The starting design is a nanobody directed at a HicB family antitoxin from a type II toxin-antitoxin system of Dehalococcoides mccartyi.

Target: MKTISKNLDYYMELPYTVVIEPDEDNDGGTYFVARILEIPDCMGDGDTPAESLESLAIHKRMWLEAQLADESYIPEPQQKFSGKFNVRVGSDLHRKLSKTAAMQDMSLNQFVTEKLAEAVGNP

Starting design: QLQLVESGGGLVQAGGSMRLSCAASGTTRGKFLGWHRQAPGKQRELVAKIYFGAIIYDDSVKGRFTISRDNTKNTVYLQMNSLKVEDTAVYYCAATSVFDEDLTYWGQGTQVTVSS

The two are predicted to dock like this:
């Protein structure tokens, strides 16, 4: 028997992939839409990225409550990360990255890893 | 600031269909758009609401009513099929904050009357 202790709190804590993108309203104003890649129906919007995330969290909770009540399928994020992924950066950027890494006596992997860590808040 | 204008109500025979429209003027970001109804002597109750892909229907209208939204016109629609006499009510368009259900903007309401 599969043990199923997957309640609302379980899903709220899963590492779903959230994407925030700016969008333009009909009057030219900028707002933000946040969405969950693994749950395409879950979106939220706001005037700032933070507001869009708050709206998304509320929508996610409501969506999960409905699915749990109906005993419907709930996608889960990939739980395992290998540390490998493919990125296409174009030849010009690739050349610049390689040259810059070499100037700092680093491999391309080491240099790119350091910059990606900085980008996600690993100083 | 946010104003909601309903249209499309009226008289219809039981088993018939009717479509309500609600145009919003102002921003609806962070808000469910939807419909509530109030029959004589009863409390106003949710009929349907929509926020992106989240659509919620009252059990009494599931399968008969369909809510949809046209973002280019900032308009929400309620398609009502297989109407019953019990669906007779004043229907109100509503915009409700996803953060606080007590923060709701209301339209003026449109009468829907279903005759047998």
């Amino acid at each position: 028997m599969k043990t199923i202790s997957k309640n609302l709190d379980y899903y709220m804590e899963l590492p779903y992939t959230v994407v925030i993108e700016p969008d333009e309203d009909n009057d030219g104003g900028t707002y933000f839409v946040a969405r969950i890649l693994e749950i395409p129906d879950c979106m939220g919007d706001g005037d700032t990225p933070a507001e869009s995330l708050e709206s998304l969290a509320i929508h996610k909770r409501m969506w999960l409550e409905a699915q749990l009540a109906d005993e419907s399928y709930i996608p889960e994020p990939q739980q395992k990360f290998s540390g490998k992924f493919n990125v296409r950066v174009g030849s010009d950027l690739h050349r610049k990255l390689s040259k810059t890494a070499a100037m700092q006596d680093m491999s391309l992997n080491q240099f790119v890893t350091e910059k990606l860590a900085e980008a996600v808040g690993n100083p | 600031q946010l104003q909601l204008v309903e249209s499309g109500g009226g008289l219809v025979q039981a088993g018939g269909s009717m479509r309500l429209s609600c145009a919003a003027s102002g921003t609806t970001r962070g808000k469910f758009l939807g419909w509530h109804r109030q029959a004589p002597g009863k409390q106003r109750e949710l009929v349907a609401k929509i926020y992106f892909g989240a659509i919620i229907y009252d059990d009494s209208v599931k399968g008969r009513f369909t809510i949809s939204r046209d973002n280019t016109k900032n308009t929400v629609y309620l398609q009502m099929n297989s109407l019953k006499v019990e669906d007779t009510a004043v229907y109100y368009c509503a915009a409700t904050s996803v953060f606080d259900e007590d923060l709701t903007y209301w339209g003026q309401g449109t009468q829907v009357t279903v005759s047998s």

Residues are numbered sequentially along each chain, without an antibody scheme. In the binder's CDR1, Arg29 and Gly30 meet the acidic strands around target Asp45, while Phe32 rests on helical Met62. In CDR2, Tyr51 and Phe52 cover the target strand from Met43 to Asp45, and Ala54 meets target His59. In CDR3, Val98 and Phe99 lie on the target helix around Ser55 and Ile58.

All structures and outcomes here come from computational predictions, not measurements.

## Variant 1: position 29

Q: Binder Arg29 forms salt bridges with target Asp25 and Asp47 and lies against Tyr31 and Asp45. Might a variant with histidine in place of Arg29 be expected to bind more poorly?

A: No; it is predicted to bind better, and becomes the running best. His29 sits against target Asp25, Tyr31 and Asp45 without the salt bridges, so a compact ring may fit here better than a long, charged chain.

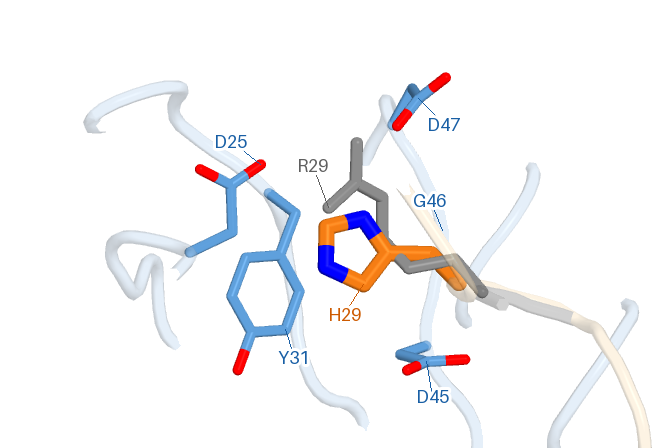
Histidine in place of Arg29 near target Asp25, Tyr31 and Asp45, with the old side chain gray, the new one orange and target residues blue. Here and below, any dashes link polar atoms that lie close in one sampled model; some don't hold up in repeat predictions, and the text doesn't count them.

## Variant 2: position 29

Q: Binder His29 touches target Asp25, Tyr31 and Asp45. How does tyrosine in place of His29 affect predicted affinity?

A: Predicted affinity falls sharply. No reliable pose emerges, so contacts cannot explain the loss, though the larger ring may not fit.

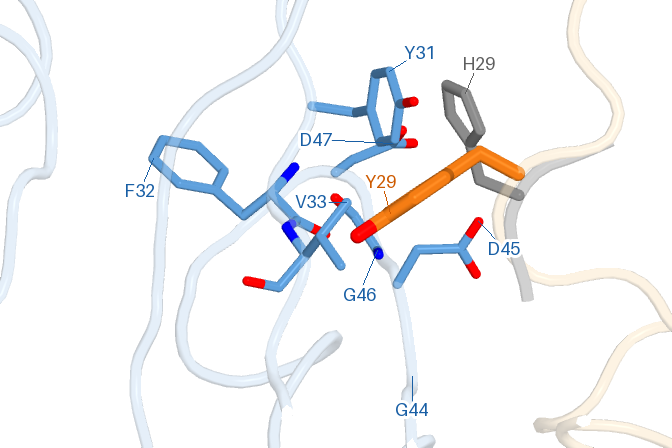
Tyrosine in place of His29, overlaid on the earlier pose near target Tyr31, Asp45 and Asp47.

## Variant 3: positions 30 and 53

Q: Binder Gly30 hydrogen-bonds through its backbone to target Asp45, and Gly53 grazes target Asp41 and His59. With arginine in place of Gly30 and serine in place of Gly53, what happens to binding?

A: Predicted binding decreases. Arg30 keeps the backbone bond and adds salt bridges to target Asp47 and Glu51, while Ser53 hydrogen-bonds to target His59 and the Asp41 backbone. These seemingly helpful contacts leave the decline unexplained.

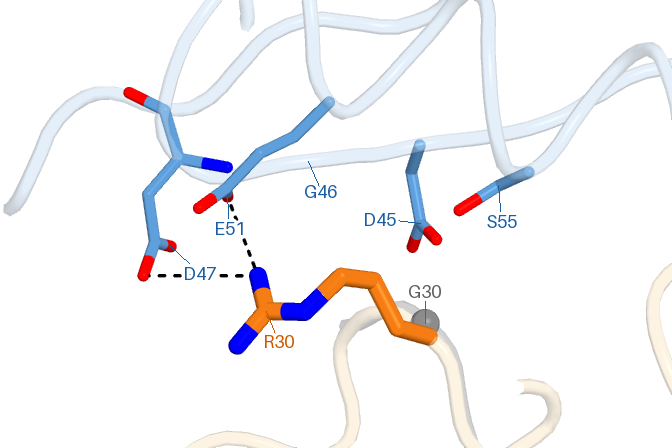
Arginine in place of Gly30, with target Asp45, Asp47 and Glu51.

## Variant 4: positions 30 and 53

Q: The same binder glycines lie by target Asp45, Asp41 and His59. Would you expect phenylalanine in place of Gly30 and serine in place of Gly53 to loosen the binder's hold?

A: Yes, the modelled hold loosens greatly, with no dependable pose. Only position 30 differs from variant 3, suggesting that this acidic patch tolerates an oily ring less than a flexible positive chain.

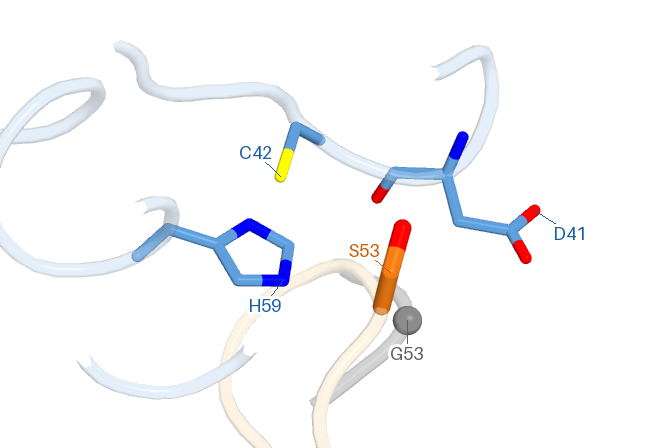
Serine in place of Gly53, overlaid on the earlier pose near target Asp41 and His59.

## Variant 5: position 51

Q: Binder Tyr51 rests on target Gly44 and Ser55 and hydrogen-bonds to the backbone and side chain of Asp45. Does arginine in place of Tyr51 improve recognition?

A: No, predicted recognition is far worse, and the binder cannot be placed with confidence. A positive charge apparently cannot substitute for tyrosine's flat ring and hydroxyl, even beside an aspartate.

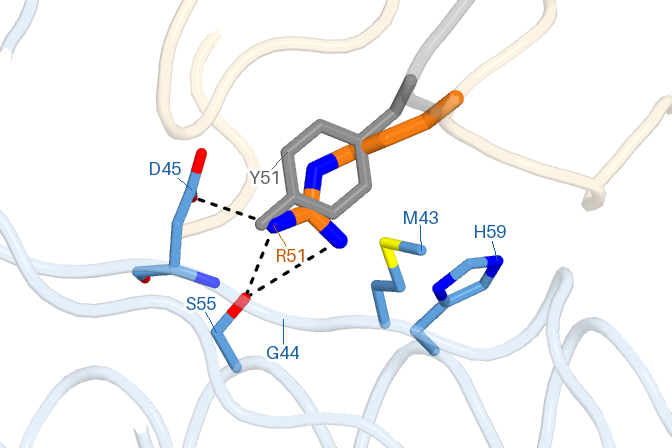
Arginine in place of Tyr51, with target Gly44, Asp45 and Ser55.

## Variant 6: positions 52 and 99

Q: Binder Phe52 covers target Met43, Gly44 and Asp45; Phe99 covers target Glu54, Ser55 and Ile58. Might isoleucine in place of Phe52 and histidine in place of Phe99 give poorer binding?

A: Yes, poorer binding is expected. Ile52 trades target Asp45 for His59, and His99 hydrogen-bonds to target Glu54 and Ser55 but leaves Ile58. Lost packing at either site could be responsible.

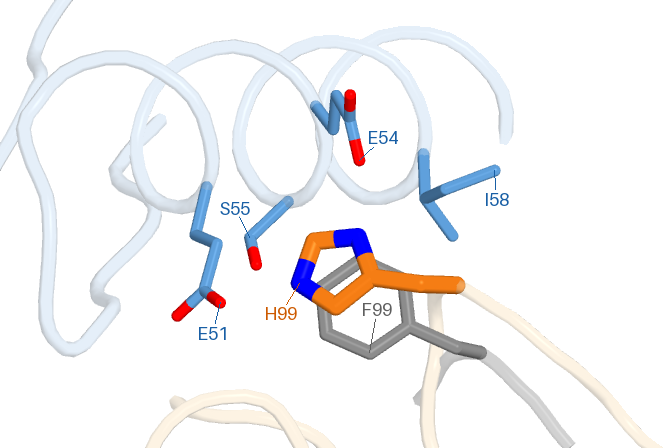
Histidine in place of Phe99, with target Glu54, Ser55 and Ile58.

## Variant 7: positions 32 and 53

Q: Binder Phe32 leans on target Met62, and Gly53 skims target Asp41 and His59. What do proline in place of Phe32 and tyrosine in place of Gly53 do to affinity?

A: Computed affinity drops steeply, leaving no trustworthy pose. Proline may distort CDR1, or tyrosine may crowd the interface; their effects cannot be separated.

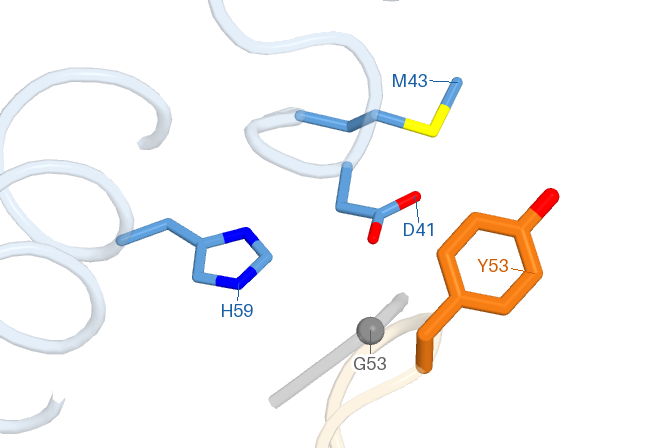
Tyrosine in place of Gly53, with target Asp41, Met43 and His59.

## Variant 8: positions 53 and 54

Q: Binder Gly53 just reaches target Asp41 and His59, and Ala54 rests on that histidine. With serine in place of Gly53 and glycine in place of Ala54, what happens to binding?

A: Predicted binding decreases. Ser53 touches target Trp63, but Gly54 makes no lasting contact. Removing the methyl group may cost packing and make the loop floppier.

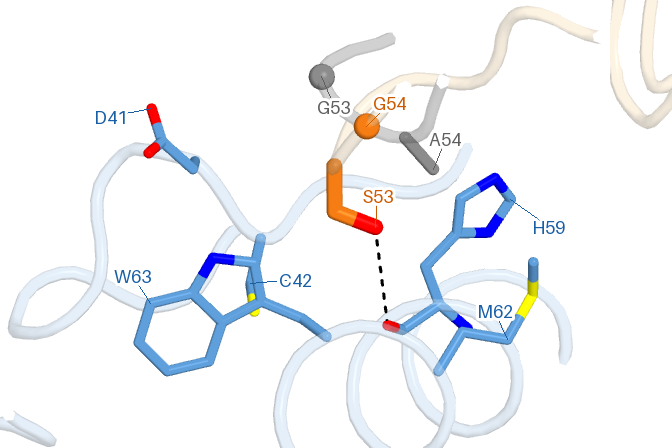
Serine and glycine in place of Gly53 and Ala54, with target Asp41, His59 and Trp63.

## Variant 9: positions 53 and 54

Q: Binder Gly53 and Ala54 again start beside target His59. Would you expect serine in place of Gly53 and phenylalanine in place of Ala54 to loosen the hold?

A: No, the predicted hold tightens, and both replacements join His29 in the running best. Ser53 hydrogen-bonds to the target's Asp41 backbone, and Phe54 spreads over target His59, Met62 and Trp63, although binder Ile56 loses touch with Met62. Only position 54 differs from variant 8, so the ring probably helps by covering this largely nonpolar helix face.

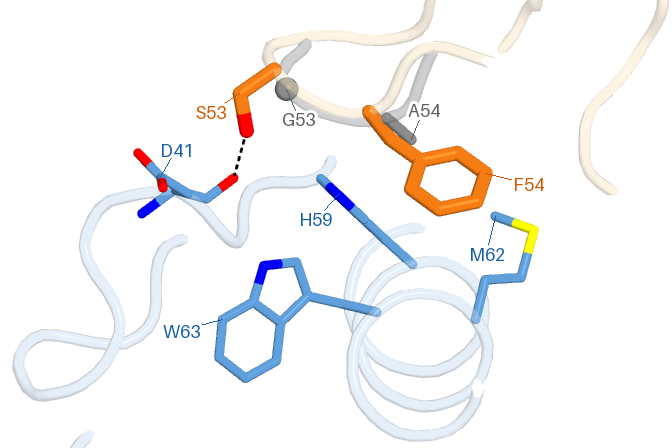
Serine and phenylalanine in place of Gly53 and Ala54, with target Asp41, His59, Met62 and Trp63.

## Variant 10: position 54

Q: Binder Phe54 now contacts target His59, Met62 and Trp63. Does asparagine in place of Phe54 improve recognition?

A: No, modelled recognition worsens. Asn54 still meets target His59 and Met62 but misses Trp63, consistent with a preference for a large hydrophobic side chain.

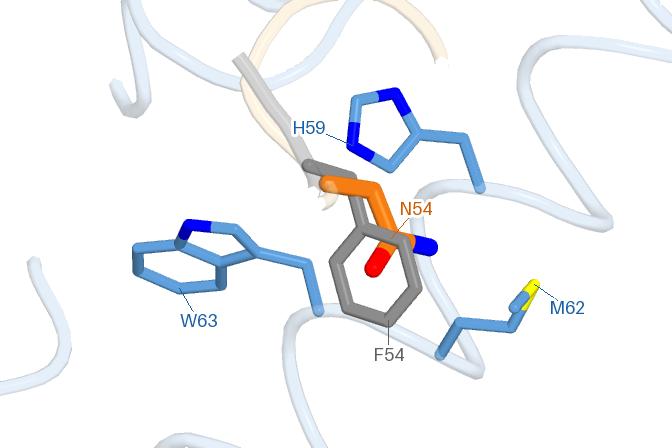
Asparagine in place of Phe54, with target His59, Met62 and Trp63.

## Variant 11: positions 32 and 52

Q: Binder Phe32 touches target Met62, and Phe52 lies along target Met43 to Asp45. Might serine in place of Phe32 and tyrosine in place of Phe52 weaken binding?

A: Yes, much poorer binding is expected. Tyr52 keeps the strand contacts and adds a hydrogen bond to target Asp45, but Ser32 loses Met62, and binder Phe99 exchanges target Ile58 for Glu51. Reduced hydrophobic contact with the helix is a plausible cause, though neither replacement is tested alone.

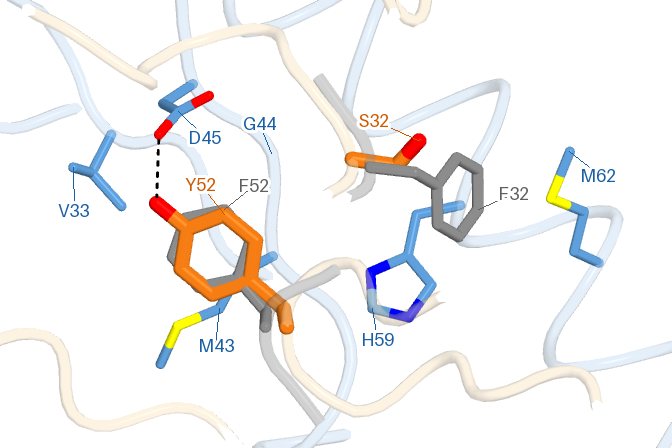
Serine and tyrosine in place of Phe32 and Phe52, with target Met43, Asp45 and Met62.

## Variant 12: position 52

Q: Binder Phe52 lies over target Met43, Gly44 and Asp45. How does serine in place of Phe52 affect affinity?

A: Predicted affinity decreases greatly, and no convincing pose is found. Serine is probably too small and polar to cover the strand as the ring does.

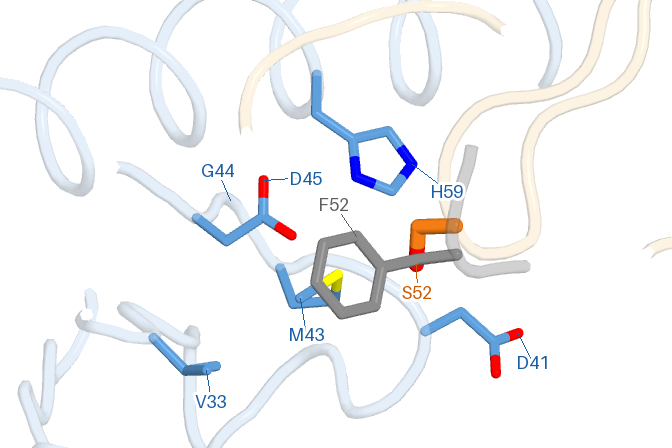
Serine in place of Phe52, with target Met43, Gly44 and Asp45.

## Variant 13: positions 30 and 31

Q: Binder Gly30 bonds through its backbone to target Asp45, while Lys31 has no consistent contact. With lysine in place of Gly30 and tyrosine in place of Lys31, what happens to binding?

A: Predicted binding stays about level, so neither is kept. Lys30 adds salt bridges to target Asp47 and Glu51, the new tyrosine finds no stable partner, and binder Val98 loses target Ser55. Gains and losses may cancel.

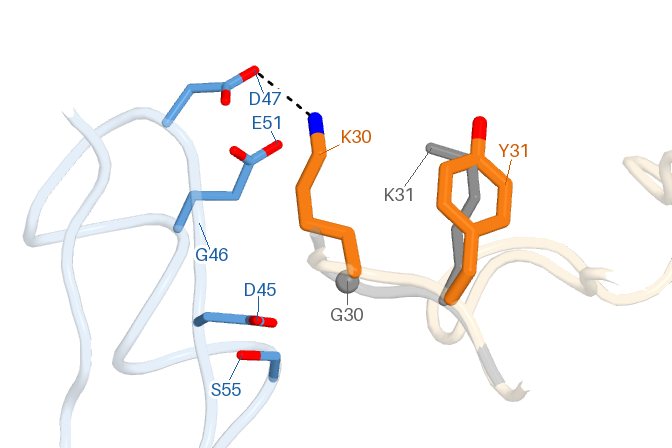
Lysine and tyrosine in place of Gly30 and Lys31, with target Asp45, Asp47 and Glu51.

## Variant 14: positions 29 and 52

Q: In the running best, His29 touches target Asp25, Tyr31 and Asp45 and hydrogen-bonds to Asp47; Phe52 covers target Met43 to Asp45. Would you expect arginine in place of His29 and serine in place of Phe52 to loosen the hold?

A: Yes, the computed hold loosens. The binder sits differently, with Arg29 forming salt bridges to target Asp45 and Asp47, and Ser52 touching target Val33. Given variant 12, the missing Phe52 ring is the likely cost.

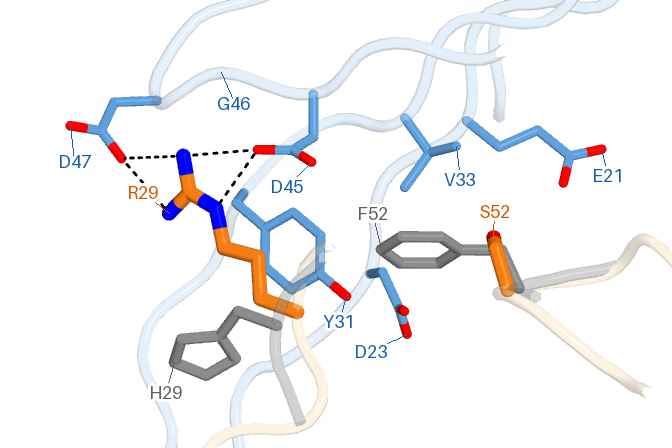
Arginine and serine in place of His29 and Phe52, with the old binder overlaid on the new pose near target Val33, Asp45 and Asp47.

## Variant 15: position 27

Q: Binder Thr27, in CDR1, only brushes target Asp47. Does lysine in place of Thr27 improve recognition?

A: No; predicted recognition is essentially unaffected, and threonine stays. Lys27 forms a salt bridge with target Asp47, but at the interface's rim, competition from water may leave little net gain.

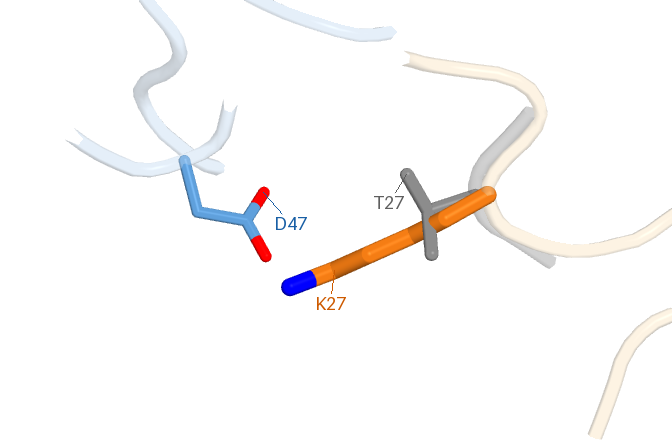
Lysine in place of Thr27, with target Asp47.

## Variant 16: positions 30 and 98

Q: Binder Gly30 makes its backbone bond to target Asp45, and Val98 sits on target Ser55 and Ile58. Might lysine in place of Gly30 and leucine in place of Val98 give poorer binding?

A: No; better binding is predicted, and both are kept. Lys30 retains the backbone bond, touches target Gly46 and forms a salt bridge with Glu51. Leu98 meets the same residues as valine, perhaps more snugly. Lys30 brings no net gain in variant 13, which hints at a role for leucine, but neither replacement is isolated.

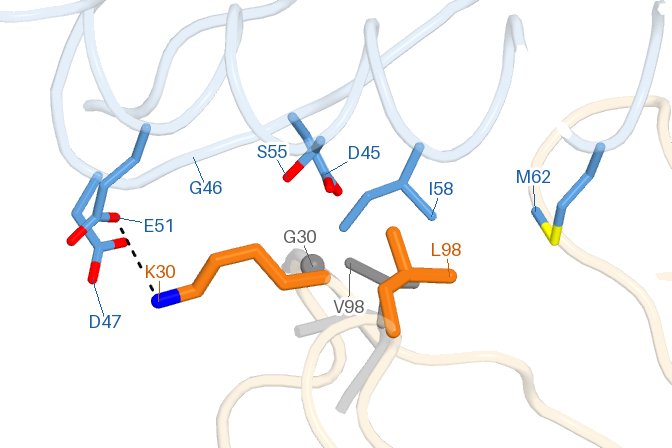
Lysine and leucine in place of Gly30 and Val98, with target Asp45, Glu51, Ser55 and Ile58.

## The resulting design

The overall best is variant 16: QLQLVESGGGLVQAGGSMRLSCAASGTTHKKFLGWHRQAPGKQRELVAKIYFSFIIYDDSVKGRFTISRDNTKNTVYLQMNSLKVEDTAVYYCAATSLFDEDLTYWGQGTQVTVSS

It carries His29, Lys30, Ser53, Phe54 and Leu98. It is predicted to bind far better than the starting design, with moderate confidence in the modelled interface.

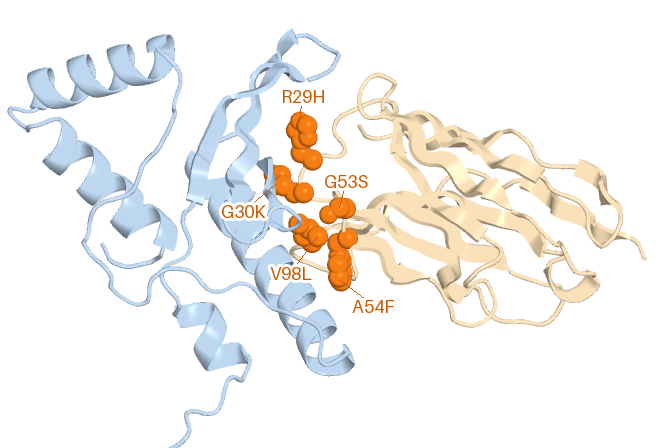
The whole final complex, with the target pale blue, the binder pale orange and side chains that differ from the start as orange spheres.

## What this target wants

The predictions favor aromatic cover of the target strand from Met43 to Asp45, supplied by binder Phe52 and by Tyr51, which also hydrogen-bonds to Asp45. Along the target helix they favor hydrophobic side chains, most clearly binder Phe54 against His59, Met62 and Trp63. With less direct support, they also favor Phe32 on target Met62, and Leu98 and Phe99 on target Ile58.

By the acidic strands, histidine is preferred to arginine or tyrosine at binder position 29. Lys30 and Ser53 offer polar contacts, but appear in improvements only alongside larger hydrophobic replacements.

The predictions discourage small or polar side chains at position 54, serine at 52, arginine at 51 and probably phenylalanine at 30. Acidic as this surface is, extra salt bridges do not reliably improve predicted binding; close packing appears to be the better guide.